Q: The target is a GCN5-related N-acetyltransferase from Methylocella silvestris: MLRDIERSEIFVADLDDVVIGMAAIELFDEPAYQGAEPRQRACVMAIAVAEAHRRQGVATRLMQHVMDWLKTSEVVSIGLYVRAGNDGARGFYEKMGFEVEALAMQRLL

The starting design is a 68-residue minibinder: MLIVVEYDDPEMRDRVAKFIEEIIEELEEMLENGEEYDYDDEDIIFVQDAENIAEAASYFRRLLASVL

Computed backbone of the complex, before any changes:
Amino acid sequence: MLRDIERSEIFVADLDDVVIGMAAIELFDEPAYQGAEPRQRACVMAIAVAEAHRRQGVATRLMQHVMDWLKTSEVVSIGLYVRAGNDGARGFYEKMGFEVEALAMQRLL
Amino acid sequence: MLIVVEYDDPEMRDRVAKFIEEIIEELEEMLENGEEYDYDDEDIIFVQDAENIAEAASYFRRLLASVL
């Protein structure tokens, strides 16, 4: 289920008129406590890079552009959820400067 | 490589749709072959909070519909 979203954006890596990568970003507002400014945040919904162009830094450059674009706005943070055990994705985002904010824990019955 | 945000050009829309269709085809091939979701740090198809390939493909099908 998608969150209530103020705006969706798609960032596209285009090489010689061929799309070789994309990042889908959602922006949403969170109310602030009384007397404080509302906070706008972003969530990375998806990134994909065409198979032939992987391992060449396309996703890193897409994410850098996303973050640079967001810095020109009132967005205060960008986040995402990584499934436990997805060490590759976690490693990628940690190299990009993301830090774990919280952990969701479960016990299967 | 040119990175573009927010497009209203029909030609760019068609290129984005074609890209998403190719990603869906790849994911569906992986599902058919019993492959695992590829997560390494340079080899990206990532969908946040997806548990498996079928959920990732479902996300991209919804994204495709929103582009068209």

Where do they meet?

A: Along the target's strands around Ile10 to Met22 and Val44 to Val49, with nearby loops and helices supplying Arg54, Arg55, Tyr81 and Phe92. All structures and outcomes here come from a predictive model, and real binding may differ. Mutations are always in the binder, and only a predicted improvement replaces the working design.

Q: Do L2I, I3S and L63I leave the target bound more firmly than the starting design does?

A: No, about as firmly in the prediction. Ile2 gains contact with the target's Leu15 and Ile20, and Ser3 forms a backbone hydrogen bond with its Asp14. Ile63 keeps the target's Met22 but loses Ile10, so gains and losses may cancel.

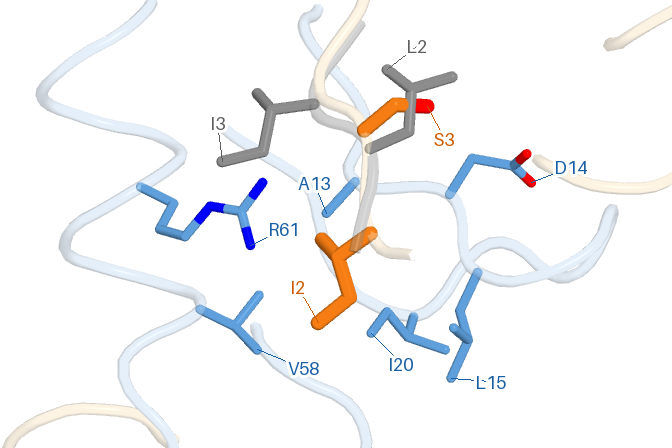
L2I and I3S near the target's Asp14, Leu15 and Ile20, with old side chains gray, new ones orange and target residues blue. Dashes in these pictures mark polar contacts in a single prediction; some don't hold up in repeat predictions, and the text doesn't count them.

Q: Are E6L, E42K and D43G favourable for binding?

A: They are predicted to be neutral. Leu6 removes a negative charge beside the target's Glu9 and pairs with its Ile10 backbone. Meanwhile Lys42 and Gly43 give up a backbone bond and salt bridges at the target's Arg54 and Arg55, perhaps offsetting that relief.

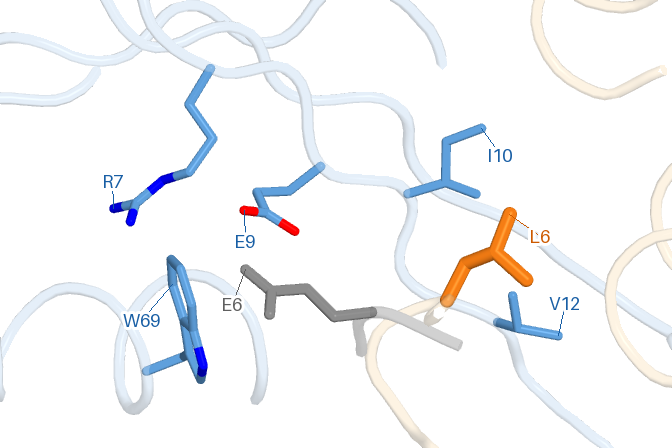
E6L beside the target's Glu9 and Ile10.

Q: Is binding preserved, improved or reduced following I3V, R15M and F46K?

A: Preserved, the model suggests. Val3 gains a backbone bond to the target's Asp14, while Met15 forfeits salt bridges to Asp14 and Asp17. Lys46 loses much of the phenyl ring's hydrophobic contact but hydrogen-bonds to the target's Tyr81 backbone, so this pocket seems to accept a polar group.

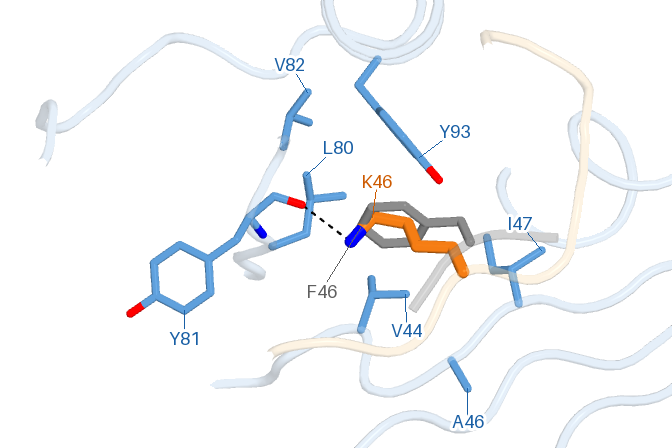
F46K among the target's Ile47, Tyr81 and Tyr93.

Q: Would the M1S, V5G and I44G variant bind less well?

A: No, it is predicted to bind better and becomes the working design. Ser1 and Gly5 gain backbone hydrogen bonds with the target's Asp16 and Val12. Gly44 sheds contacts with the target's Ile47, Ala59 and Phe92 but keeps its backbone bond to Val49. Better pairing along the binder's first strand may explain the gain, though no mutation is isolated.

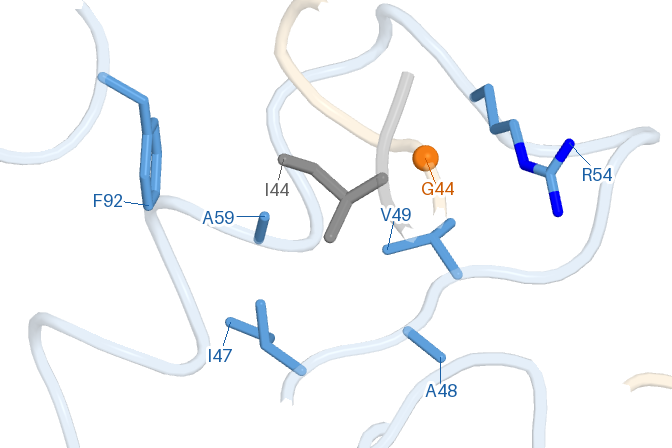
I44G near the target's Ile47, Val49 and Phe92.

Q: How do Y7N, F19L, E26N and Y59F affect recognition of the target?

A: Predicted recognition suffers. Asn7 loses tyrosine's hold on the target's Ile10, and the smaller Leu19 no longer reaches its Ala48 and Val49. Asn26 replaces a salt bridge to the target's Arg54 with a hydrogen bond, while Phe59 keeps its contacts. Several losses could contribute.

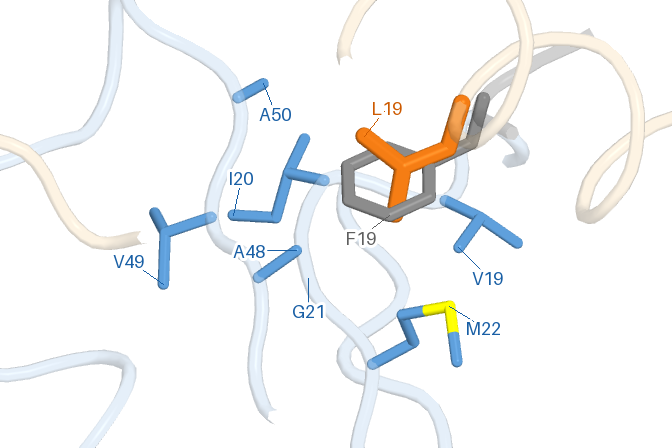
F19L beside the target's Val19 to Met22 and Ala48 to Ala50.

Q: Would A17V, Y39F, F46H and Q48S hurt the binder's grip?

A: No, they are expected to improve it, and all four enter the working design. Phe39, lacking tyrosine's hydroxyl, settles against the target's hydrophobic Ile47, Ala89 and Phe92. His46 retains a ring while adding hydrogen bonds to the target's Tyr93 and Tyr81 backbone. Ser48 keeps glutamine's bonds and adds one to the target's Val44 backbone. Val17 makes no lasting contact. The credit belongs to the group.

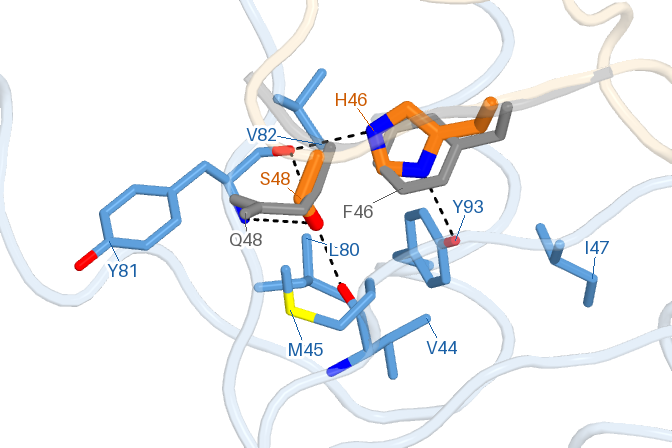
F46H and Q48S near the target's Val44, Tyr81 and Tyr93.

Q: Do S1F, I45L and F60T leave the target bound more firmly?

A: No, far less firmly in the prediction. Phe1 trades the bond to the target's Asp16 for contacts with Leu15 and Ile20, which the binder's Leu2 loses. Leu45 still touches the target's Ala48, but Thr60 does not. A displaced first strand or the missing ring at 60 could be responsible.

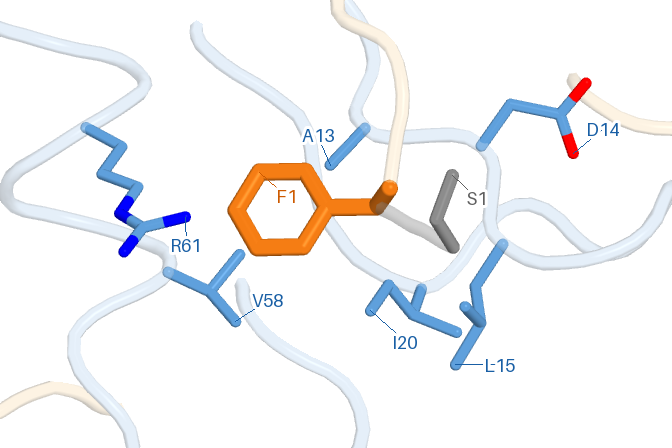
S1F near the target's Leu15, Ile20 and Arg61.

Q: Are G5N, F19Y, S48Y and L63M favourable?

A: No, they are predicted to be strongly unfavourable. Asn5 pairs with the target's Ile10 instead of Val12, suggesting a slipped strand. Tyr19 gains backbone partners but loses contact with the target's Val49 and Ala50. Bulky Tyr48 drops serine's bonds to the target's Val44 and Tyr81, while Met63 adds contact with its Met22.

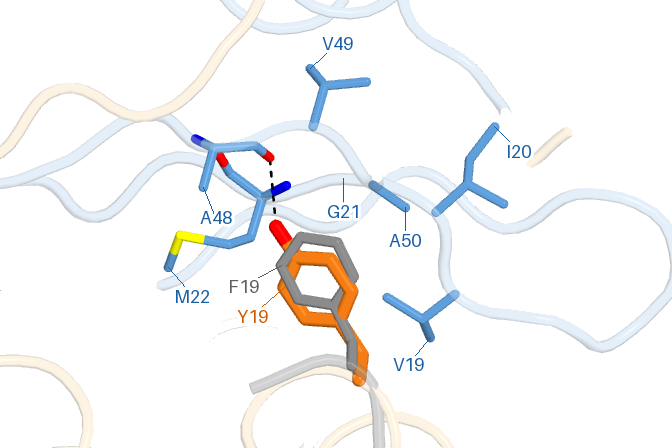
F19Y beside the target's Met22 and Ala48.

Q: Is binding preserved, improved or reduced following G5A, D49E and Y59F?

A: Preserved, by the model's estimate, so the working design stays. Ala5 keeps the backbone bond to the target's Val12, and the longer Glu49 reaches its Tyr81. Phe59 still rests on the target's Met45 and Ala46 and adds Ala24, suggesting the hydroxyl is dispensable.

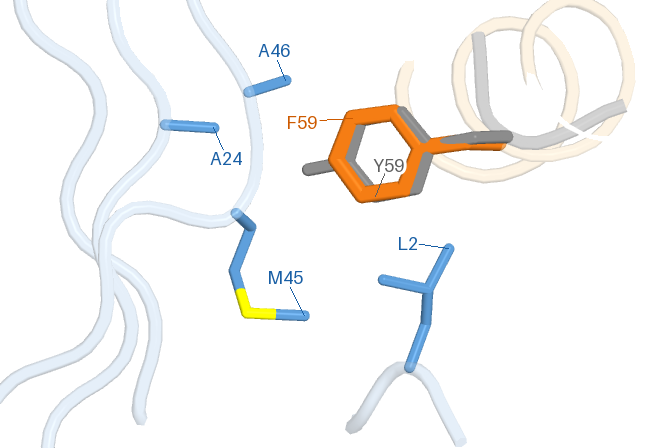
Y59F near the target's Ala24, Met45 and Ala46.

Q: Would the E6R, F19L, E42G and E51R variant bind less well?

A: No, it is expected to bind about as well. Arg6 turns repulsion with the target's Glu9 into a salt bridge, while Gly42 and Arg51 lose bridges to its Arg55 and Arg83. The binder's Asp43 picks up Arg55, possibly compensating. Leu19 again covers less surface, so that alone need not be decisive.

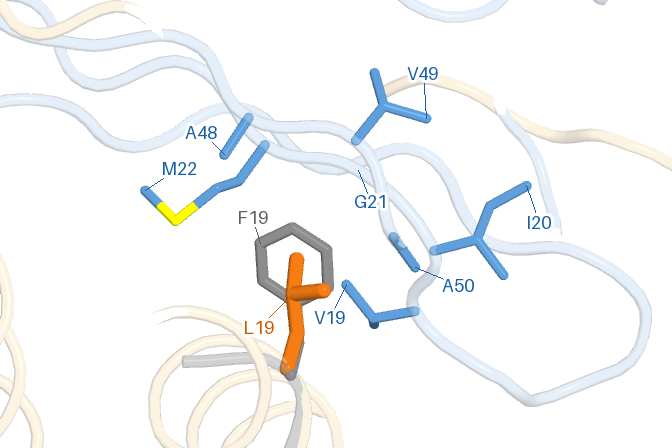
F19L against the target's Val19, Met22 and Ala50.

Q: What do Y7E, G44N and S48I do to recognition?

A: It suffers badly in the prediction. Glu7 lets go of the target's Ile10, while Asn44 keeps the backbone bond to its Val49. Ile48 has no hydroxyl to bond with the target's Val44 and Tyr81 backbones. The binder's Ser1 and Leu2 also lose contacts, so the damage may extend along the first strand.

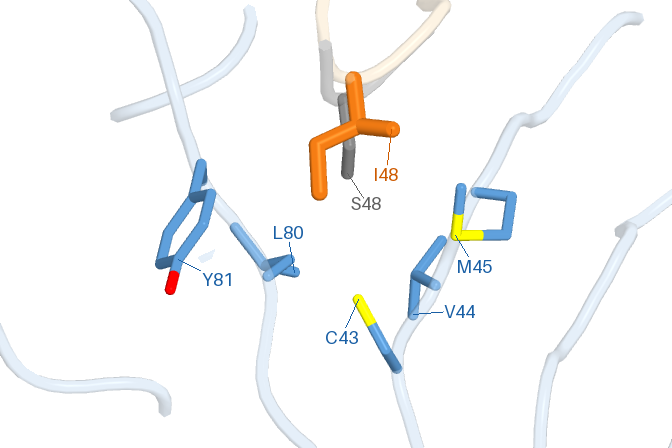
S48I near the target's Val44, Met45 and Tyr81.

Q: Would I20D, D41T and I45K hurt the grip?

A: Yes, predicted binding weakens. Asp20 puts a charge against the target's hydrophobic Met22. Thr41 exchanges salt bridges with the target's Arg55 and Lys95 for contact with Ile47 and Phe92. Lys45 leaves the target's Ala48 and sits near its positive Arg54. Each is a plausible chemical mismatch.

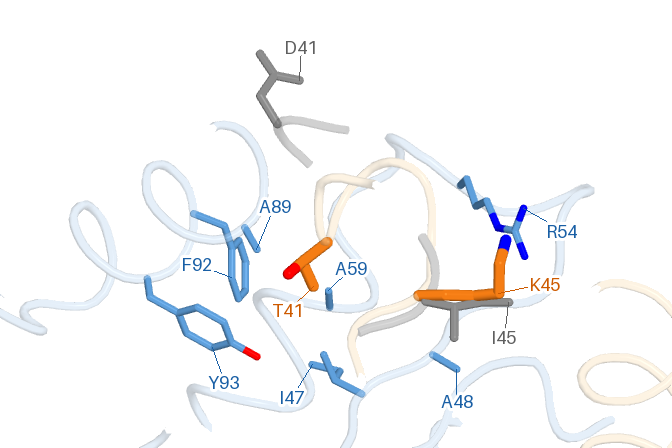
D41T and I45K near the target's Ile47, Arg54 and Phe92.

Q: Do I23F, E42Q and S48D leave the target bound more firmly?

A: No, the model has it bound much less firmly. Phe23 still meets the target's Ala48, but uncharged Gln42 loses the salt bridge to its Arg55. Asp48 loses the bonds to the target's Val44 and Tyr81, probably because a carboxylate cannot donate hydrogen bonds. Other designs tolerate losing Glu42, which casts more suspicion on Asp48.

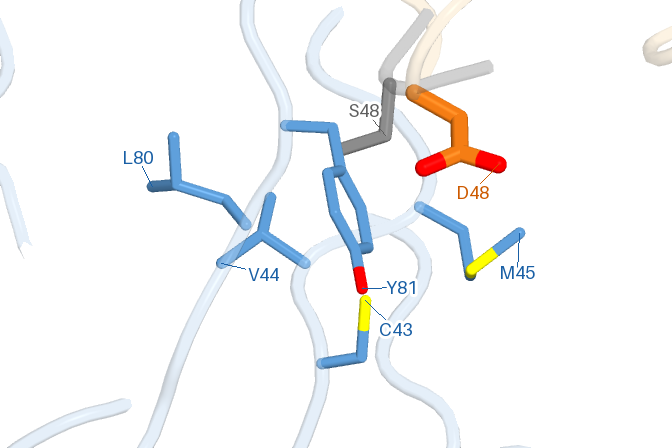
S48D beside the target's Val44, Met45 and Tyr81.

Q: Are Y7E, F19Y, I23V and D43F favourable?

A: No, the prediction is unfavourable. Glu7 again loses the target's Ile10, and the shorter Val23 only grazes its Ala48. Tyr19 hydrogen-bonds to the target's backbone from Ala48 to Ala50, and Phe43 finds its Phe92 and Tyr93. These additions apparently fail to repay the losses, including aspartate's bonds to the target's Arg55 and Ala59.

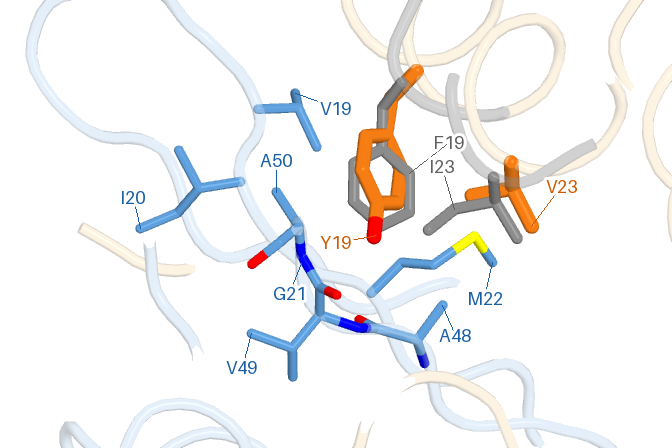
F19Y and I23V near the target's Met22, Ala48 and Ala50.

Q: Is binding preserved, improved or reduced following Y7D, M12Q, F19L and E42G?

A: Reduced, according to the model. Asp7 keeps the target's Ile10, Gln12 loses its Asp14, Leu19 covers less, and Gly42 leaves the interface. Since F19L and E42G also occur in a neutral design, the mutations at 7 and 12 are suspects, though the contacts do not settle it.

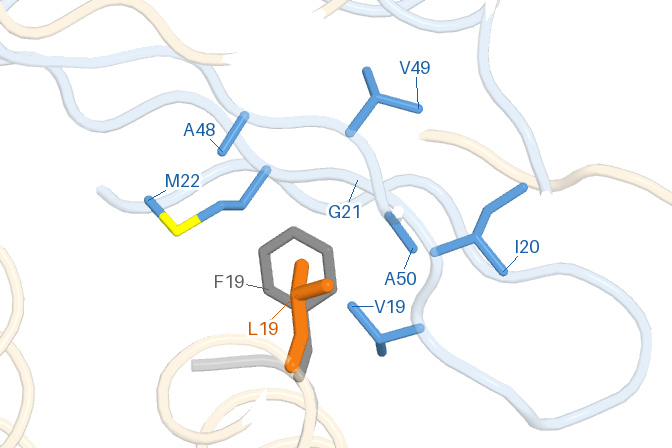
F19L near the target's Ile20, Met22 and Ala48.

Q: Would the V16A, F19Y and F60S variant bind less well?

A: Yes, far less well in the prediction. Position 16 hardly touches the target with either residue. Tyr19 bonds to the target's Ala50 backbone but loses Val49, and Ser60 loses its Ala48. Both small polar replacements of Phe60 accompany large drops, hinting that the ring supports the interface or the binder's own fold.

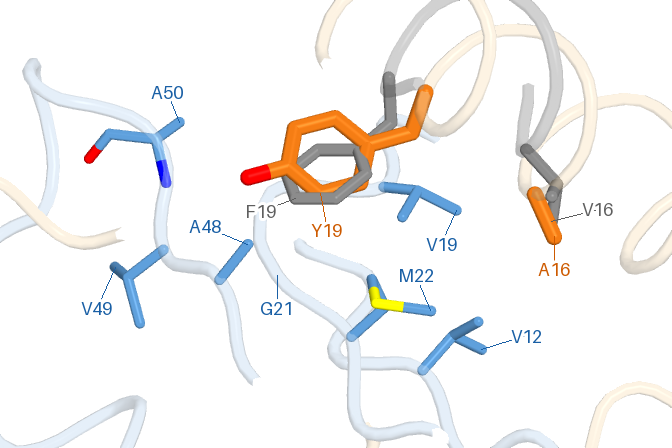
F19Y and V16A near the target's Val19, Met22 and Ala50.

Q: How do V4E, E6P, E22Q and L63A affect recognition?

A: It is predicted to suffer. Glu4 keeps the target's His65 but loses Ala13, Arg61 and Leu62, a largely nonpolar seat that seems to suit valine. Pro6, a poor strand former, loses the target's Phe11 and Trp69. Ala63 falls short of the target's Ile10, and Gln22 scarcely makes contact.

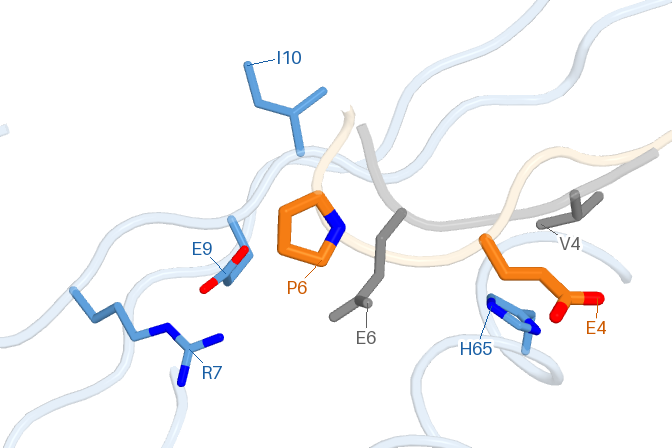
V4E and E6P near the target's Glu9 and His65.

Q: Which design comes out best overall?

A: The one carrying M1S, V5G, I44G, A17V, Y39F, F46H and Q48S, which has a confidently modelled interface and is predicted to bind better than the start: SLIVGEYDDPEMRDRVVKFIEEIIEELEEMLENGEEYDFDDEDGIHVSDAENIAEAASYFRRLLASVL

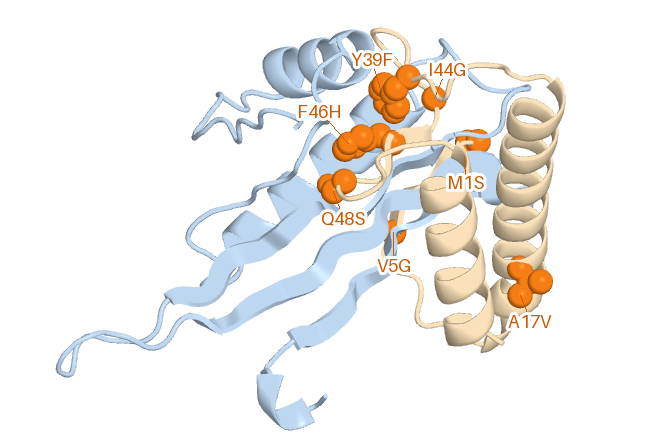
The final complex, with the target pale blue, the binder pale orange and side chains that differ from the start as orange spheres.

Q: What does this target want from a binder?

A: The predictions favor backbone pairing along two target strands: binder positions 3, 5 and 7 with Asp14, Val12 and Ile10, and positions 44, 46 and 48 with Val49, Ile47 and Met45. On the binder, they favor glycine or alanine at 5, glycine at 44, histidine at 46 and a small hydrogen-bond donor, serine, at 48. Hydrophobic side chains suit 2, 4, 20, 23 and 45, and rings suit 7, 19, 39, 59 and 60. Acidic residues around 40 to 42 complement the target's Arg55 and Lys95, although Glu42 appears replaceable.

The predictions disfavor replacing Ser48 with bulky or acidic residues, shrinking Phe60, replacing Tyr7 with small polar or acidic residues, putting tyrosine at 19 and adding charges at hydrophobic contacts. Because the mutations come in groups, these are patterns across designs, and no single effect is established.